# Fitting an antibody to ThiS

The sulfur carrier protein ThiS poses a problem of mixed chemistry. The site considered here sets hydrophobic strand residues beside exposed backbone and charges of both signs, so a binder must cover a greasy surface without stranding the polar groups around it.

The target sequence is MNVSVNGEPREFAAATTLDAVVATLTPARSGVAAAVNETVVPRTRWSGTALADGDRVEILTAVQGG

The starting antibody Fv is VH: QVQLVQSGAEVKKPGSSVKVSCKASGGTSSNLIMSWVRQAPGQGLEWMGWIDFGLNYPNYAQKFQGRVIITADESSNTAYMELNSLKSEDTAVYYCAKLDLIPDDDDDDTPVPVLGIWGQGTMVTVSS VL: DIVLTQTPLSLPVSLGDQASISCRSSQSLVDKDGNSYLHWYLQKPGQSPKLLIYKASNRASGVPDRFSGSGSGTDFTLKISRVEAEDLGVYFCSQTLGFRTFTFGAGTKLELK

This is the structural model for those sequences.
Amino acid sequence: MNVSVNGEPREFAAATTLDAVVATLTPARSGVAAAVNETVVPRTRWSGTALADGDRVEILTAVQGG
Amino acid sequence: QVQLVQSGAEVKKPGSSVKVSCKASGGTSSNLIMSWVRQAPGQGLEWMGWIDFGLNYPNYAQKFQGRVIITADESSNTAYMELNSLKSEDTAVYYCAKLDLIPDDDDDDTPVPVLGIWGQGTMVTVSS
Amino acid sequence: DIVLTQTPLSLPVSLGDQASISCRSSQSLVDKDGNSYLHWYLQKPGQSPKLLIYKASNRASGVPDRFSGSGSGTDFTLKISRVEAEDLGVYFCSQTLGFRTFTFGAGTKLELK
């Protein structure tokens, strides 16, 4: 399936969840905010949020990434 | 304690480009996320986009997609906003603003973004 | 885009008056955990905007307690219990929900009668 991550097209396996997508950008578990299709997803809900083809994911970090 | 200092005022002709810089200084140990906002004379505020320095990937407001390029230099803590194909309607004060992620009030880990510290503004005048 | 509608657009006051400014959003600015994504700024003449209230009701550092914010969902209010000369300027509400598009209200000019 194809999703947008911070405006960049990315391909993931079917039923990939938001936590897996966040992990591709940062190892951080705090200081990270994520939204799917302009709706904020709390961190406790990331593993229960499966992405669909055409979804738009936005990720912001307070922790400096590599 | 963090301060944002922007480059000086610019006068440009229609069809040209402008590149405004915004340097963050002061003691910070966290990632910078810089947003750009403009204000035409006598008008309100218009968000242009942001860049997360750690991810080094910009996000643009739809209105500016294709005309704006937002970049970051982590080594100097400096963000840049370049606006191309300038028109007289682009005459405005251009602000950078640091995007803070404010922790949740309870035990939840959902930080809320807030535009905190703003730069002093850079006047860009587009006239023939 | 989320539309923020401020009322009034102009608010003439005498010093010492109470003042109340409304911001209405085209959609809820509160997530399911109760976090508010609505913020208030004051822009004094010739200055950059300065953060006044964040997350609907929290005063930014150095902001006097005569400023208070309230509201939830789509309706938010900024109140000034006793207007002082330094409070004059343009007040903007702003939202940061969804992270893709931040928007601002048109502003409310607080000015002397």

All structures and outcomes below are computed, and none has been tested at the bench. Antibody residues carry H: or L: for the heavy or light chain, numbered sequentially along each chain, while target residues have no prefix. Each variant is built on and compared with the baseline, the best design so far.

## 1. H:Tyr57Arg/H:Thr110Arg

This pair makes no appreciable difference to the prediction, and the baseline stays. In CDR-H2, H:Tyr57 lies along Asn6, Gly7 and Glu8, hydrogen bonding to their loop's backbone. Arginine gives this up and sits near Arg10. In CDR-H3, H:Arg110 keeps threonine's contact with Pro42 and adds Val40, but approaches Arg45. The added contact may offset the cost of bringing like charges together.

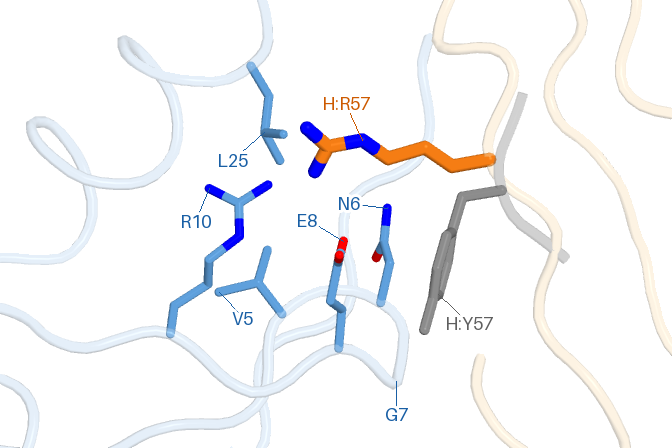
H:Tyr57Arg near Asn6, Gly7, Glu8 and Arg10, with the old side chain gray, the new one orange and target residues blue. Throughout, dashed lines are the polar contacts of just the one model drawn; only those that persist from model to model count as bonds in the text.

## 2. H:Asn31Phe/L:Gly98Leu

The predicted effect is neutral, so neither mutation is kept. H:Asn31 in CDR-H1 hydrogen bonds to Thr61 and touches Val63 and Gln64, whereas phenylalanine finds no lasting partner. In CDR-L3, leucine reaches Glu38, which glycine only skims. Either the changes cancel or neither matters much.

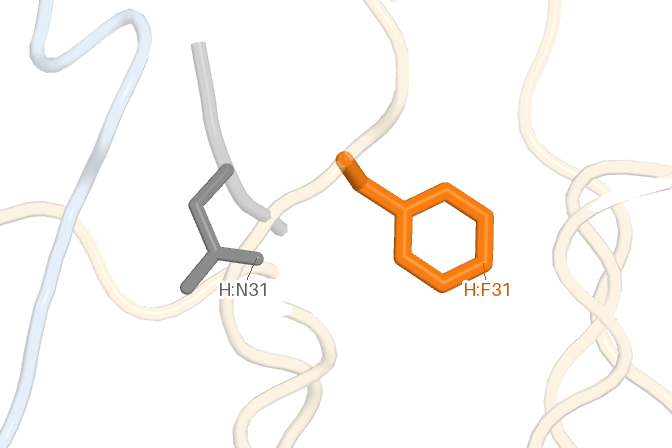
H:Asn31Phe, with the old binder overlaid on the new pose and no target residue near enough to draw.

## 3. H:Trp50Leu/H:Leu55Phe

This variant comes out ahead in the prediction and becomes the baseline. Both positions are in CDR-H2. Replacing H:Trp50 with the smaller leucine nearly removes its contact with Leu60. Meanwhile H:Phe55 keeps leucine's contact with Leu25 and extends to Asn6, Ile59 and Thr61. A broad ring plausibly covers this partly hydrophobic patch better, although the two mutations cannot be credited separately.

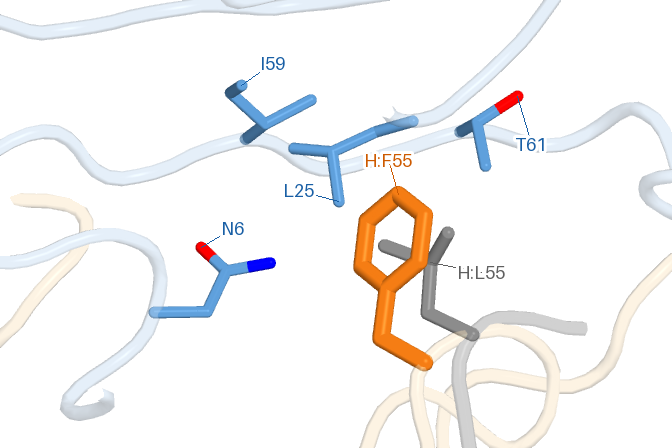
H:Leu55Phe with Asn6, Leu25, Ile59 and Thr61.

## 4. H:Asn31Ser

The prediction is essentially unmoved, and asparagine stays. H:Asn31 hydrogen bonds to the backbones of Thr61 and Ala62, while the shorter serine merely brushes Ala62 and Val63. Together with variant 2, this suggests that these bonds add little net benefit, perhaps because water can satisfy the same groups.

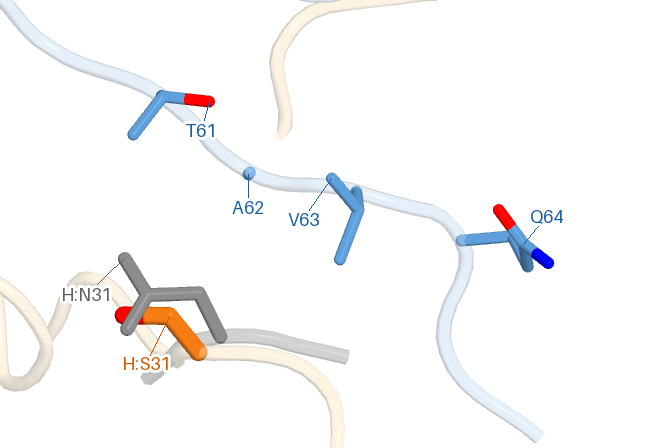
H:Asn31Ser with Thr61, Ala62, Val63 and Gln64.

## 5. H:Tyr57Phe/H:Leu101Asp

These mutations are predicted to weaken binding severely and are discarded. No reliable complex emerges, so only the old contacts can guide us. H:Tyr57, beside Asn6 and Gly7, loses just its hydroxyl. H:Leu101 in CDR-H3 rests against Leu60, Thr61 and Ala62, where aspartate would have to shed water with no positive partner. That makes it the likelier cause.

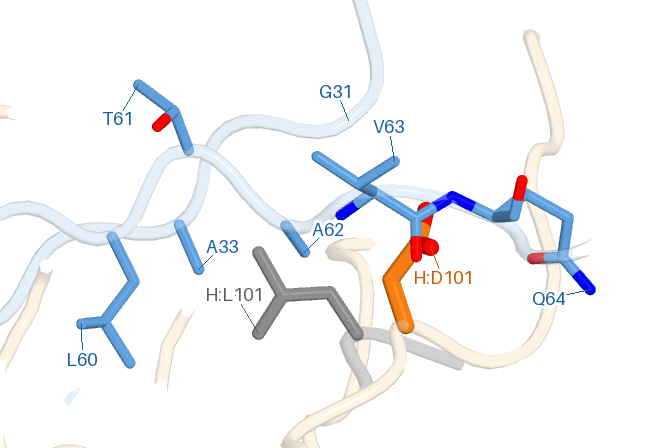
H:Leu101Asp with Gly31, Ala33, Leu60, Thr61 and Ala62.

## 6. H:Asp52Phe/L:Tyr37Ala

The predicted effect is strongly negative, and the baseline stands. Again the binding arrangement is too uncertain to read. H:Asp52 in CDR-H2 accepts a hydrogen bond from the Thr61 backbone, which phenylalanine cannot do. L:Tyr37 in CDR-L1 covers Val40, which alanine is probably too short to reach. Either loss could be responsible.

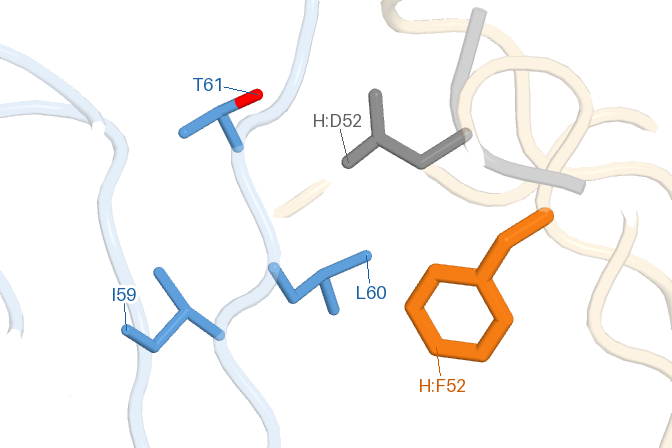
H:Asp52Phe with Ile59, Leu60 and Thr61.

## 7. L:Leu97Ile

This mutation is expected to help and enters the baseline. Both isomers only graze Val40 from CDR-L3, so local contacts do not explain the gain. A salt bridge appears elsewhere, between H:Asp109 and Arg43. Isoleucine branches closer to the backbone and might adjust the loop, but that link is speculative.

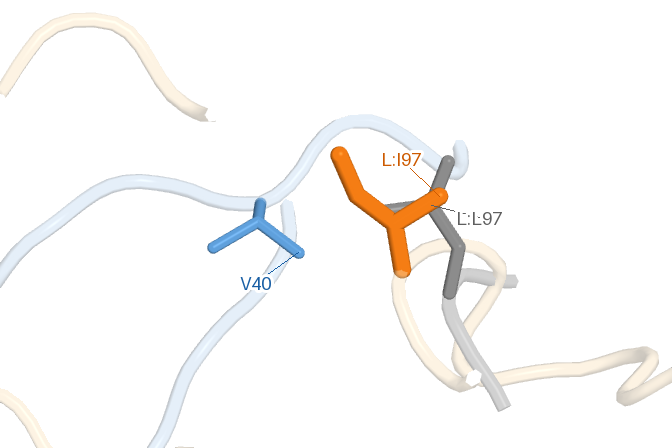
L:Leu97Ile beside Val40.

## 8. H:Ser30Leu/H:Tyr57Asp

The pair comes out behind in the prediction and is dropped. In CDR-H1, leucine makes less contact with Val63 than serine does. H:Tyr57 now touches Asn6, Gly7 and Glu58 and hydrogen bonds to the last, while aspartate retains only Asn6. Since arginine is tolerated in variant 1, a negative charge near Glu58 may matter more than the missing ring.

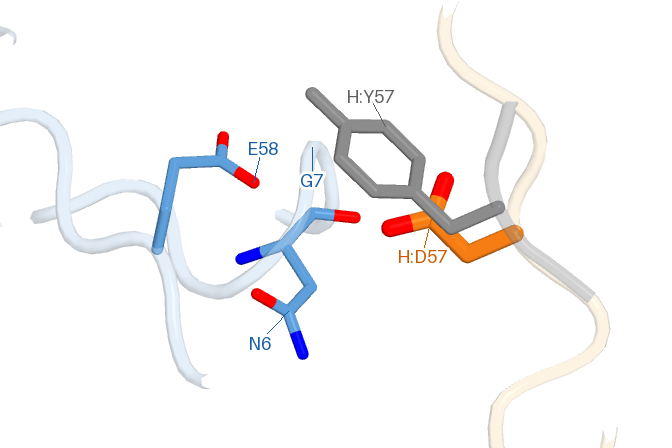
H:Tyr57Asp with Asn6, Gly7 and Glu58.

## 9. H:Leu101Gln/H:Asp109Met

This combination is expected to hurt badly and is not kept. It yields no trustworthy model of the complex. Glutamine puts a polar amide where H:Leu101 meets Ala33, Leu60, Thr61 and Ala62, and methionine cannot preserve the salt bridge from H:Asp109 to Arg43. Even uncharged polarity may be unwelcome at H:101, though the lost bridge clouds that reading.

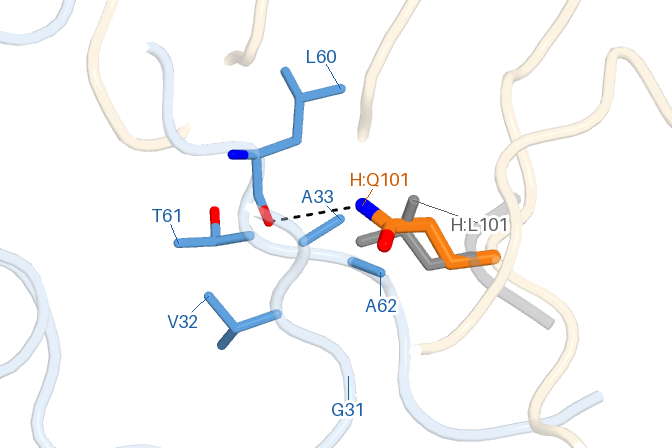
H:Leu101Gln with Val32, Ala33, Leu60, Thr61 and Ala62.

## 10. H:Thr110Gln/L:Arg100Ile

The variant finishes level in the prediction, leaving the baseline unchanged. H:Gln110 keeps the Pro42 contact and adds a hydrogen bond to the Arg43 backbone. In CDR-L3, isoleucine still touches Glu58 but gives up the salt bridge that L:Arg100 makes with it. One polar interaction may be compensating for the other.

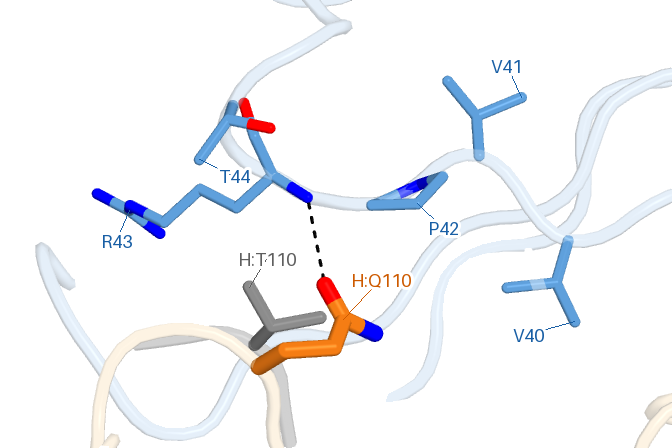
H:Thr110Gln with Val40, Pro42 and Arg43.

## 11. H:Ile33Val/H:Ile102Arg

Together these are predicted to strengthen binding, and both are carried forward. Valine in CDR-H1, a carbon shorter, loosens isoleucine's contact with Leu60 and Ala62. In CDR-H3, H:102 hardly reaches Gln64 before or after. The antibody resettles, however: H:Leu99 meets Leu60, H:Leu101 moves toward Gly31, and H:Asp108 hydrogen bonds to Thr44. The benefit may come from this new fit, with neither mutation isolated as its cause.

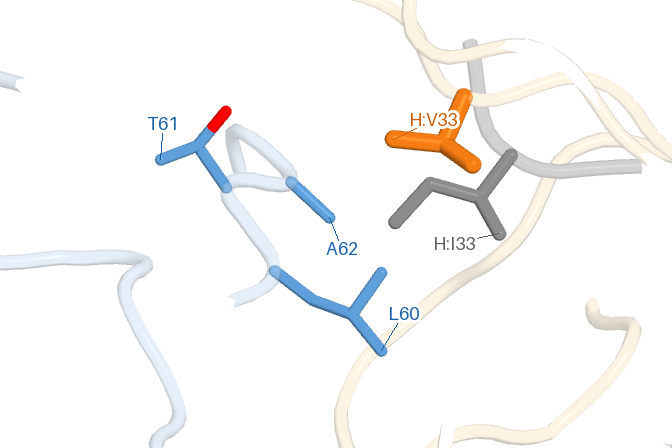
H:Ile33Val with Leu60, Thr61 and Ala62.

## 12. H:Leu101Glu/L:Arg100Leu

The variant falls far behind in the prediction and is set aside. No dependable placement is found for the antibody. Glutamate brings charge to the nonpolar stretch of Gly31, Val32, Ala33 and Ala62 that H:Leu101 covers, while L:Leu100 cannot form the salt bridge to Glu58. Variant 10 tolerates losing that bridge, so suspicion again falls on H:101.

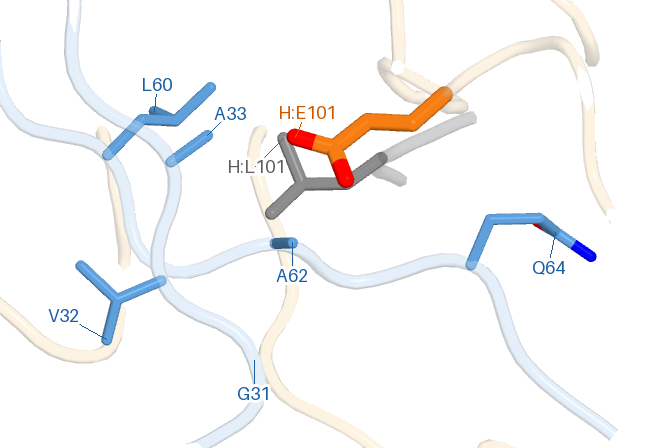
H:Leu101Glu with Gly31, Val32, Ala33 and Ala62.

## 13. H:Ser29Phe/L:Lys32Ser

A large negative effect is predicted, so the baseline holds. H:29 in CDR-H1 has no persistent target contact in either form. In CDR-L1, serine exchanges lysine's contact with Thr39 for a hydrogen bond to the Val40 backbone. The antibody repositions, separating H:Asp108 from Thr44, H:Val112 from Val40 and L:Asp33 from Thr39. These losses may contribute, but do not clearly explain so large a drop.

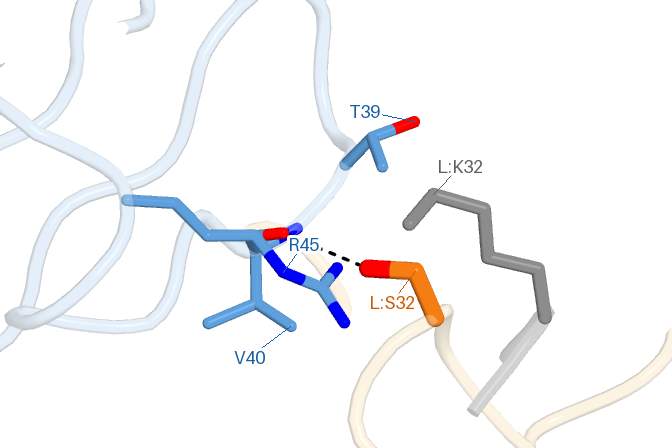
L:Lys32Ser with Thr39, Val40 and Arg45, the old binder overlaid on the new pose.

## 14. H:Phe55Arg/H:Asp107Asn

These mutations are expected to hurt and are left out. H:Arg55 touches Asn6 but abandons Leu25, the hydrophobic partner of phenylalanine. In CDR-H3, H:Asn107 keeps a backbone hydrogen bond to Arg43 but lacks the charge for aspartate's salt bridge. Each change removes a chemically well-matched pairing, so both may share the cost.

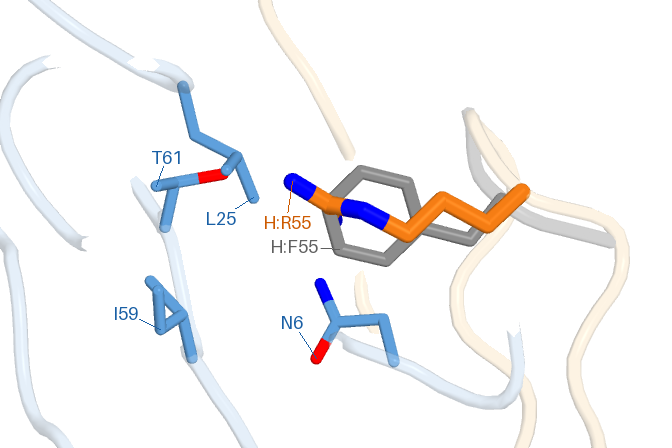
H:Phe55Arg with Asn6, Leu25, Ile59 and Thr61, the old binder overlaid on the new pose.

## 15. L:Phe99Ile

The predicted effect is positive, and isoleucine joins the baseline. From CDR-L3 it touches the same residues as phenylalanine: Ala33, Ala34, Ala35, Val40, Glu58 and Leu60. The antibody adjusts its seating, restoring the hydrogen bond from H:Tyr57 to Glu58 while losing that from H:Asp108 to Thr44. A compact, branched side chain may suit this alanine-lined surface better than a flat ring.

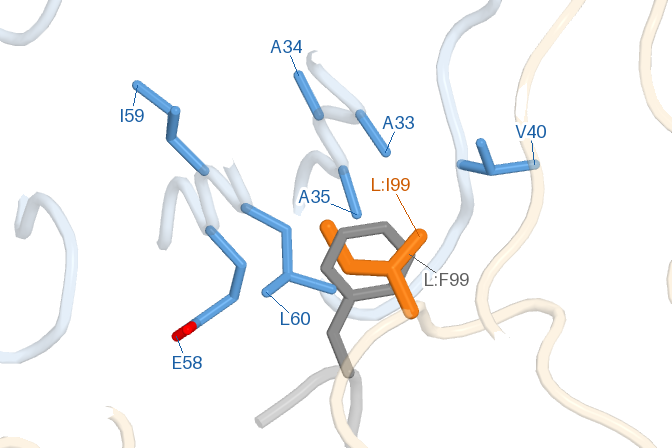
L:Phe99Ile with Ala33, Ala34, Ala35, Val40, Glu58 and Leu60.

## 16. L:Ile97Leu

Reversing variant 7 has no clear predicted effect, and isoleucine is retained. Leucine loses the close fit against Val40 but keeps the backbone-to-backbone hydrogen bond with it. That bond does not require a particular side chain, which may explain the tolerance. The earlier advantage of isoleucine seems to depend on the surrounding design.

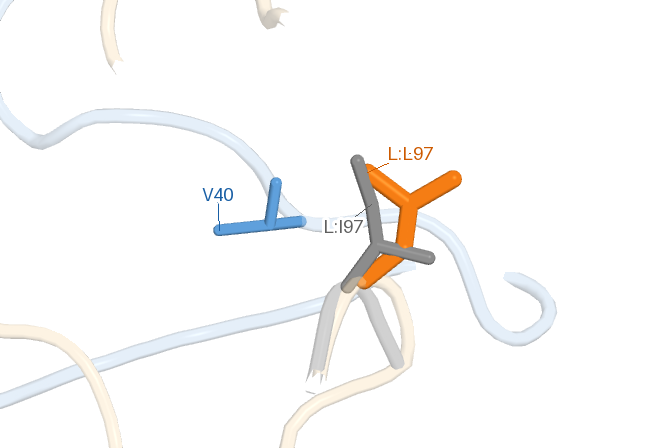
L:Ile97Leu beside Val40.

## The final design and what ThiS asks for

Variant 15 is the best overall. It carries H:Ile33Val/H:Trp50Leu/H:Leu55Phe/H:Ile102Arg/L:Leu97Ile/L:Phe99Ile and comes out far ahead of the start in the prediction, with a confidently modelled interface.

Its sequence is VH: QVQLVQSGAEVKKPGSSVKVSCKASGGTSSNLVMSWVRQAPGQGLEWMGLIDFGFNYPNYAQKFQGRVIITADESSNTAYMELNSLKSEDTAVYYCAKLDLRPDDDDDDTPVPVLGIWGQGTMVTVSS VL: DIVLTQTPLSLPVSLGDQASISCRSSQSLVDKDGNSYLHWYLQKPGQSPKLLIYKASNRASGVPDRFSGSGSGTDFTLKISRVEAEDLGVYFCSQTIGIRTFTFGAGTKLELK

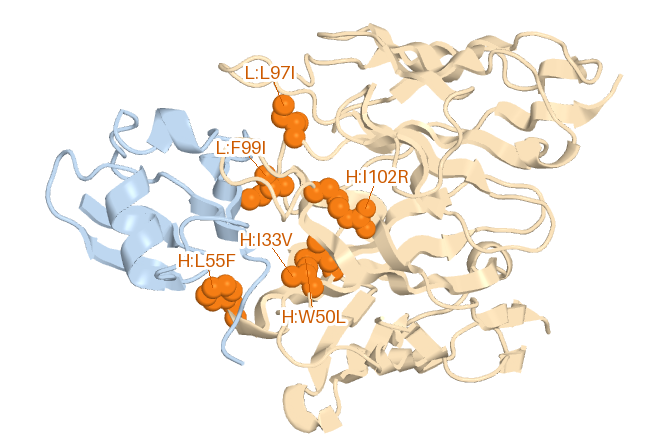
The final complex, with the target pale blue, the binder pale orange and side chains that differ from the start as orange spheres.

The predictions favor a hydrophobic center built around Leu60, covered by H:Val33, H:Leu99, H:Leu101, H:Pro113 and L:Ile99. At L:99, a branched aliphatic side chain is preferred to phenylalanine. H:Phe55 supplies a nonpolar partner for Leu25, as L:Tyr37 and L:Ile97 do for Val40.

Around that center, they favor matched polar groups: H:Tyr57 and L:Arg100 at Glu58, and acidic residues facing the target's arginines, as L:Asp33 faces Arg45 in the final model. H:31, H:110 and L:100 appear more forgiving.

The clearest thing to avoid is a polar or charged residue at H:101, since every such variant fares far worse, although each also carries a second mutation. With the same caveat, the predictions argue against an acid at H:57, arginine at H:55, neutralizing H:Asp107 or H:Asp109, and the pairs that replace H:Asp52 with L:Tyr37 or H:Ser29 with L:Lys32.